# Designing a minibinder against a gas vesicle protein

The target is a gas vesicle protein, with the sequence: MNKRIKPSTKESHMTDQEDNQPSLEDVKLAFDGQSLDWYLQKLVATVNTSNVQFGITLFVEGIIISGQLVSGKQYFEAFAQEFSAAYPGDAEEKEDIRRAFASHASIYDTEDDTQQSSRPPQFIHLIDSRCFSPGGQPLPSNRGVLWRGKVNAVSGFTLGSLSSD

The starting binder has the sequence: MSEKDKELLKKIKEIIEKSEGKSAEETAKEIMKLMEEFGTLEELKKVAPVEDHILTLLDIHENHPGVISKEELKENVSKLVANMLEAAKKQ

Computed backbone of the complex, before any changes:
Amino acid sequence: MNKRIKPSTKESHMTDQEDNQPSLEDVKLAFDGQSLDWYLQKLVATVNTSNVQFGITLFVEGIIISGQLVSGKQYFEAFAQEFSAAYPGDAEEKEDIRRAFASHASIYDTEDDTQQSSRPPQFIHLIDSRCFSPGGQPLPSNRGVLWRGKVNAVSGFTLGSLSSD
Amino acid sequence: MSEKDKELLKKIKEIIEKSEGKSAEETAKEIMKLMEEFGTLEELKKVAPVEDHILTLLDIHENHPGVISKEELKENVSKLVANMLEAAKKQ
């Protein structure tokens, strides 16, 4: 019987407003190219969440940087090991330093792994990375190094790492 | 890791192994359906955007098989899900 449905002000009002507005996603896409690459940020987020790695090549400030994209956790664990091994202290001092830097790895685990919608990452981490420039050998020439940079400083990228050998 | 979790990871690898001719989206949906059947999907969704991350890896393999091979894809998706299962248990 009651088809008189609901000429409710609420329902009509809501329909008119939502149909005529750009979505939040539309606004994000309009600004994407002005601040950072959303797809690169998504790749970094996936790597940070899963601890997988794969080759990537970045264009940053007119320089090509190529290596293995890794999580922040993997980066800080590797950094802690390399920095403490090079520190000119005794074994106890080296271990204190390693532990202090390795603790940054757990910050990435706690904050990113426990949220359904992670905050977008602002930094990108590479291992085994090298810098490529015209007319020269990649630097360093003998093995790659750890590298950390801002996602918003990358002007372009491609998947896959460059080989110097 | 529980026996149920190990069986889930094994079946995820089987879905990826048999994914020839399927799109990344089709394969992702099969994996989501499997996780729902195992009763784990809602738990995983609370700790991460699980479908989005799985689809990202599948897309890389589909468009750039030289960057992530099928064997690497199987291991990486399995590792992703294993890490999320462990994170969900800490809740």

All structures and all shifts in binding described here come from computation, and none has been checked by experiment.

## 1. T40V + A87K

The first variant changes T40 in the binder's helix 3 and A87 in helix 5. Neither has a steady contact with the target.

The pair is predicted to be advantageous, and the variant becomes the incumbent. V40 still has no steady partner, but K87 packs against target D113 and forms a salt bridge with it. A long, positive side chain can reach a carboxylate that alanine cannot, which may explain the gain, although neither change is tested alone.

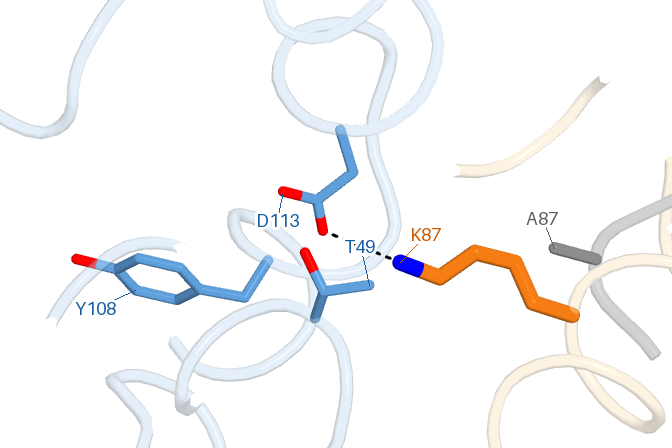
A87K near target T49, Y108 and D113, with the old side chain in gray, the new one in orange and target residues in blue. Here and below, any dashes link polar atoms that lie close in one sampled model; the discussion ignores those that don't recur across predictions.

## 2. A24S

Binder A24 lies in helix 2 and makes no lasting contact with the target.

The model rates the variant about level with the incumbent, so alanine stays. Serine does not engage the target either, and its added hydroxyl probably has little to offer so far from the interface.

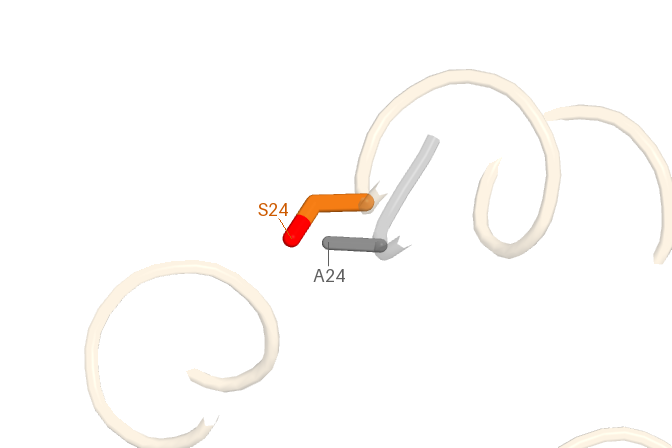
A24S, with no target residue near enough to be drawn.

## 3. T56I + H64N

In binder helix 4, T56 only grazes target K42, L43 and T46. H64, in the following loop, rests against target L159.

Together the changes are predicted to be tolerated, without benefit, and neither is kept. I56 packs against target K42 and N64 still meets L159. The binder also shifts its pose, bringing its L80 against target T49. These rearranged contacts seem to be worth about as much as the old ones.

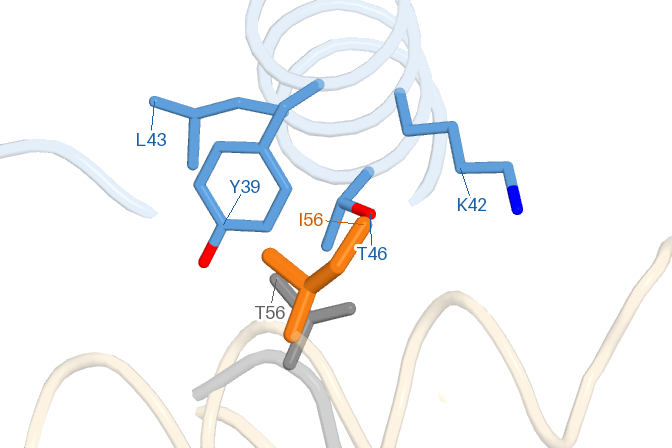
T56I beside target Y39, K42, L43 and T46.

## 4. H64N

This variant isolates the change at binder H64, the loop residue that lies against target L159.

Predicted binding is essentially unchanged, and the incumbent stands. Asparagine keeps the contact with L159, suggesting that it does not require an imidazole ring. Since H64N is neutral alone, it is unlikely to have masked a large effect of T56I.

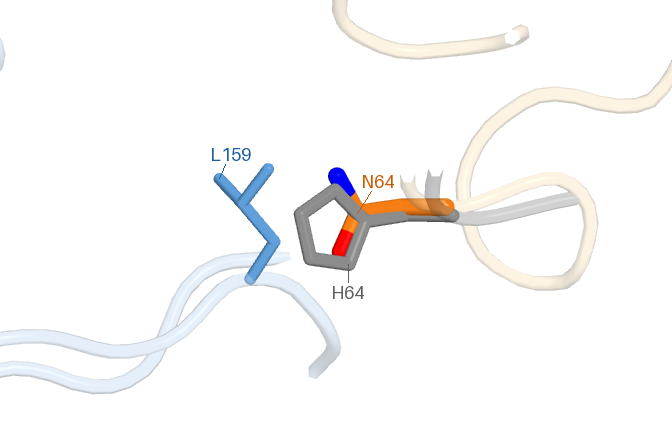
H64N next to target L159.

## 5. L80M

Binder L80, in helix 5, packs against target S50.

Methionine is neither superior nor inferior by the score, so leucine is retained. M80 makes the same contact with S50. Both side chains are nonpolar and similar in size, which probably lets either cover this spot.

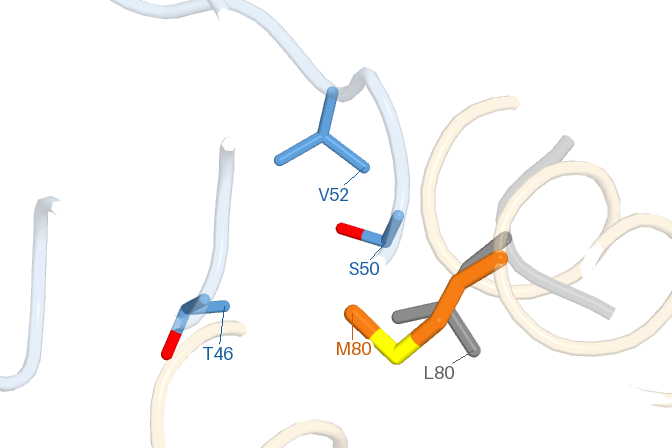
L80M among target T46, S50 and V52.

## 6. K79L

K79, also in binder helix 5, brushes lightly against target S50 and N51.

The variant is predicted to bind worse and is discarded. The model cannot place it confidently on the target, so its contacts are unknown. A branched, nonpolar leucine may suit this polar edge less well than a flexible lysine, but the faint original contacts do not explain the loss.

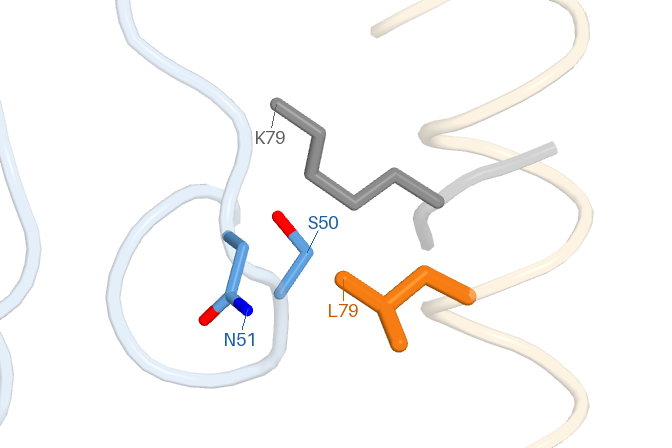
K79L near target S50 and N51.

## 7. H53P

From helix 4, binder H53 packs against target A45, T46 and T49 and hydrogen-bonds to both threonines.

Proline is computed to be unfavorable, and histidine stays. No reliable binding arrangement emerges for the variant. Proline cannot supply the side-chain hydrogen bonds, and it also lacks the backbone NH that sustains a helix. Lost contacts and a distorted helix could both contribute.

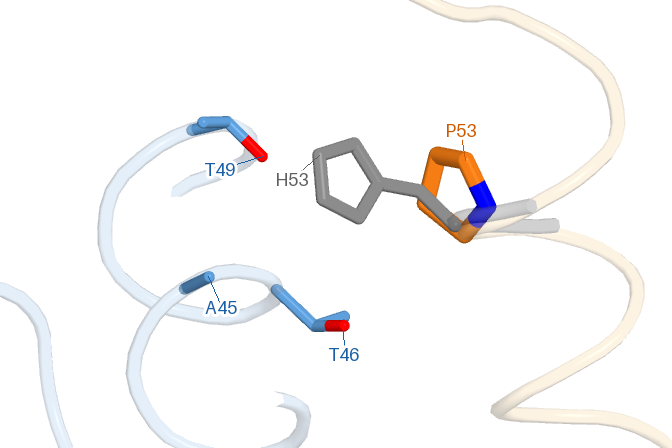
H53P facing target A45, T46 and T49.

## 8. G66A + V67A

Both changes fall in the binder loop between helices 4 and 5. G66 has no steady target contact, whereas V67 lies against target F54 and L159.

By the model, this variant is far less likely to bind, and it is set aside. Its position on the target is uncertain. Shortening valine would remove cover from a hydrophobic patch, while replacing glycine could restrict the shape of the loop. The two effects cannot be separated here.

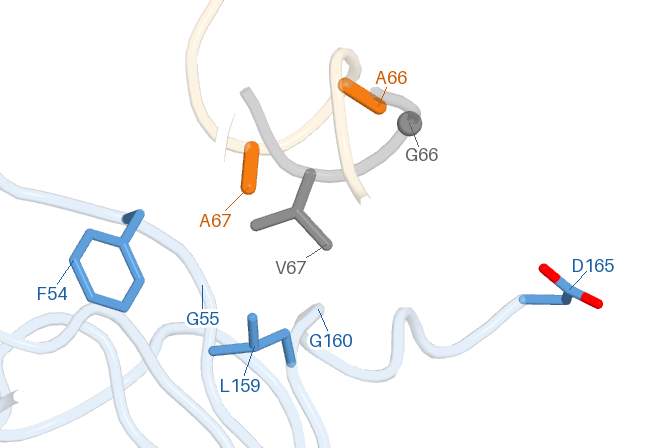
G66A + V67A near target F54, G55, L159, G160 and D165.

## 9. L57F

Binder L57, in helix 4, sits against target T46 and V52.

The change is predicted to be severely damaging, so the incumbent keeps leucine. The model finds no convincing pose for the variant. Phenylalanine is also hydrophobic, so the likely problem is shape: its broad, rigid ring may not fit the space that leucine fills.

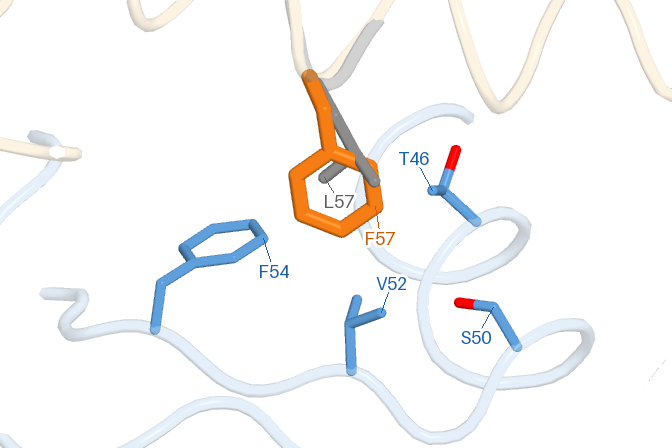
L57F near target T46, S50, V52 and F54, with the variant overlaid on the earlier design's pose.

## 10. N76F

In binder helix 5, the polar N76 packs against the nonpolar target V52.

This variant is predicted to bind far better and becomes the new incumbent. F76 packs against both V52 and Q53 of the target. Its neighbors gain contacts too: binder K79 now lies against target N51 and V52, and binder L80 reaches target T49. The ring probably covers the valine better than an amide does and helps seat helix 5. Unlike position 57, this site appears to have room for an aromatic group.

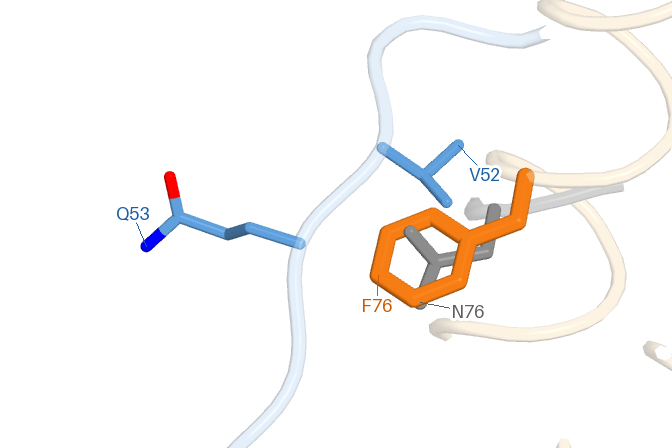
N76F beside target V52 and Q53.

## 11. D52E

Binder D52, in helix 4, packs against target K42 and forms a salt bridge with it.

Glutamate is superior by the score, and it joins the incumbent. E52 still packs against K42, but the salt bridge is no longer seen, so the contacts do not account for the gain. Glutamate keeps a negative charge near the lysine and generally favors helices more than aspartate does, which may help.

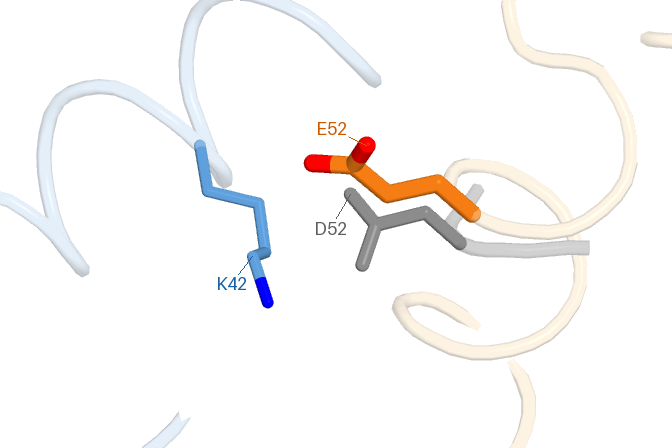
D52E next to target K42.

## 12. S69N

S69 belongs to the binder loop before helix 5 and has no consistent partner on the target.

The change is computed to be neutral and is not adopted. Asparagine likewise makes no steady target contact. Exchanging one small polar residue for another probably matters little here.

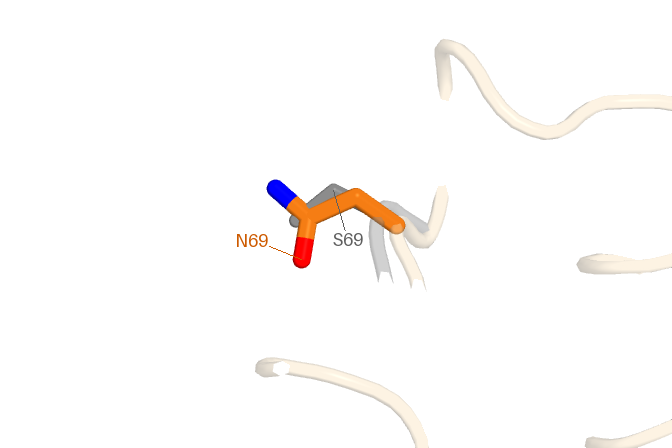
S69N, with no target residue within drawing range.

## 13. L80K

In the incumbent, binder L80 of helix 5 packs against both T49 and S50 of the target.

Lysine is computed to be strongly unfavorable, and leucine remains. The variant has no dependable pose. Given that methionine is tolerated in an earlier background, a long, flexible chain is unlikely to be the obstacle. More plausibly, the cost comes from placing a charge where close packing limits its access to water.

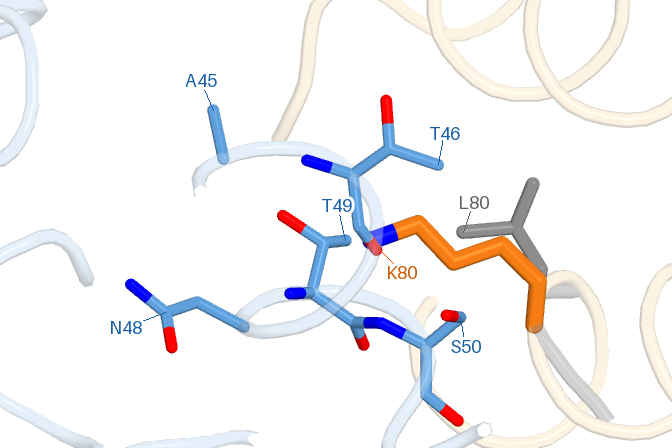
L80K near target A45, T46, N48, T49 and S50, with the variant superimposed on the earlier design's pose.

## 14. E52Y

This variant changes binder E52, the helix 4 residue resting against target K42.

It is predicted to bind much worse, so glutamate is kept. Y52 still packs against K42, and binder T56 now does so as well, so lost packing does not explain the result. Both aspartate and glutamate fare better than tyrosine, suggesting that negative charge matters beside this lysine, though the ring's bulk may also count.

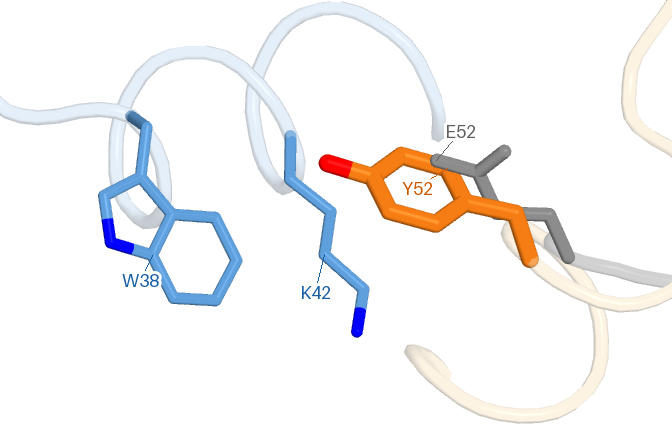
E52Y near target W38 and K42.

## 15. N83H

Binder N83, in helix 5, hydrogen-bonds to the backbone of target T49 and S50.

Histidine is far inferior by the score and is not carried forward. The model cannot settle on a placement for the variant. Bonds to a backbone demand precise distances and angles, and the larger imidazole probably cannot reproduce the geometry of the amide.

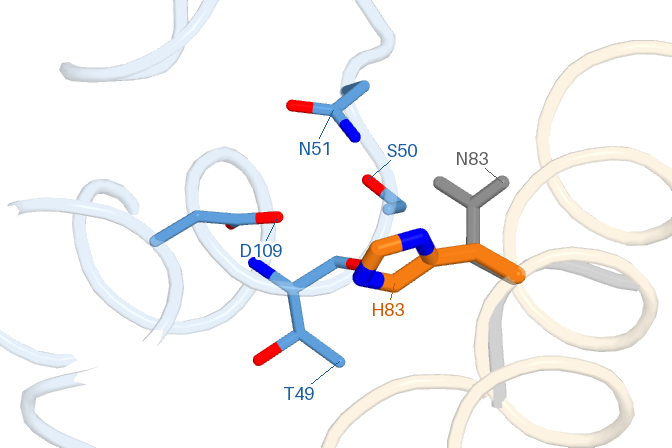
N83H near target T49, S50, N51 and D109, with the variant laid over the earlier design's pose.

## The final design

The best design is variant 11, which carries T40V + D52E + N76F + A87K. It is predicted to bind far better than the starting binder, and its interface is modelled with confidence.

Its sequence is: MSEKDKELLKKIKEIIEKSEGKSAEETAKEIMKLMEEFGVLEELKKVAPVEEHILTLLDIHENHPGVISKEELKEFVSKLVANMLEKAKKQ

In this complex, binder K46 packs against target Q115, and binder K79 hydrogen-bonds to the backbone of target N51. The salt bridge between binder K87 and target D113 no longer appears, so it is a doubtful anchor.

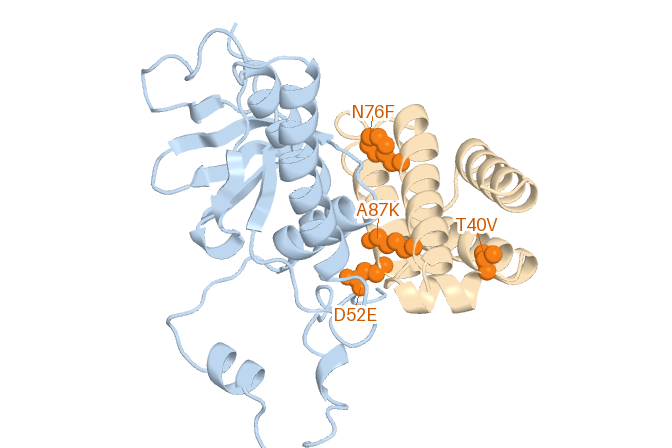
The whole final complex, with the target in pale blue, the binder in pale orange and the side chains that differ from the start as orange spheres.

## What the target wants from a binder

The predictions favor nonpolar cover over the target's hydrophobic residues. Binder I60, V67 and I68 share the patch formed by target L43, F54 and L159, although I60 and I68 are never varied. An aromatic ring at binder position 76, against target V52 and Q53, gives the largest predicted gain.

Along the target helix, the model prefers close fit: leucine at binder position 57 against T46, and leucine or methionine at 80 against S50. It also favors histidine at binder position 53, bonded to target T46 and T49, and asparagine at 83, bonded to the target backbone. Binder position 52 does best with an acid near target K42, preferably glutamate, and 79 does better with lysine than with leucine.

Binder positions 24, 64 and 69 accept the modest changes tried. The predictions argue against proline at 53, bulky rings at 52, 57 or 83, a positive charge at 80, and alanines at 66 and 67 together.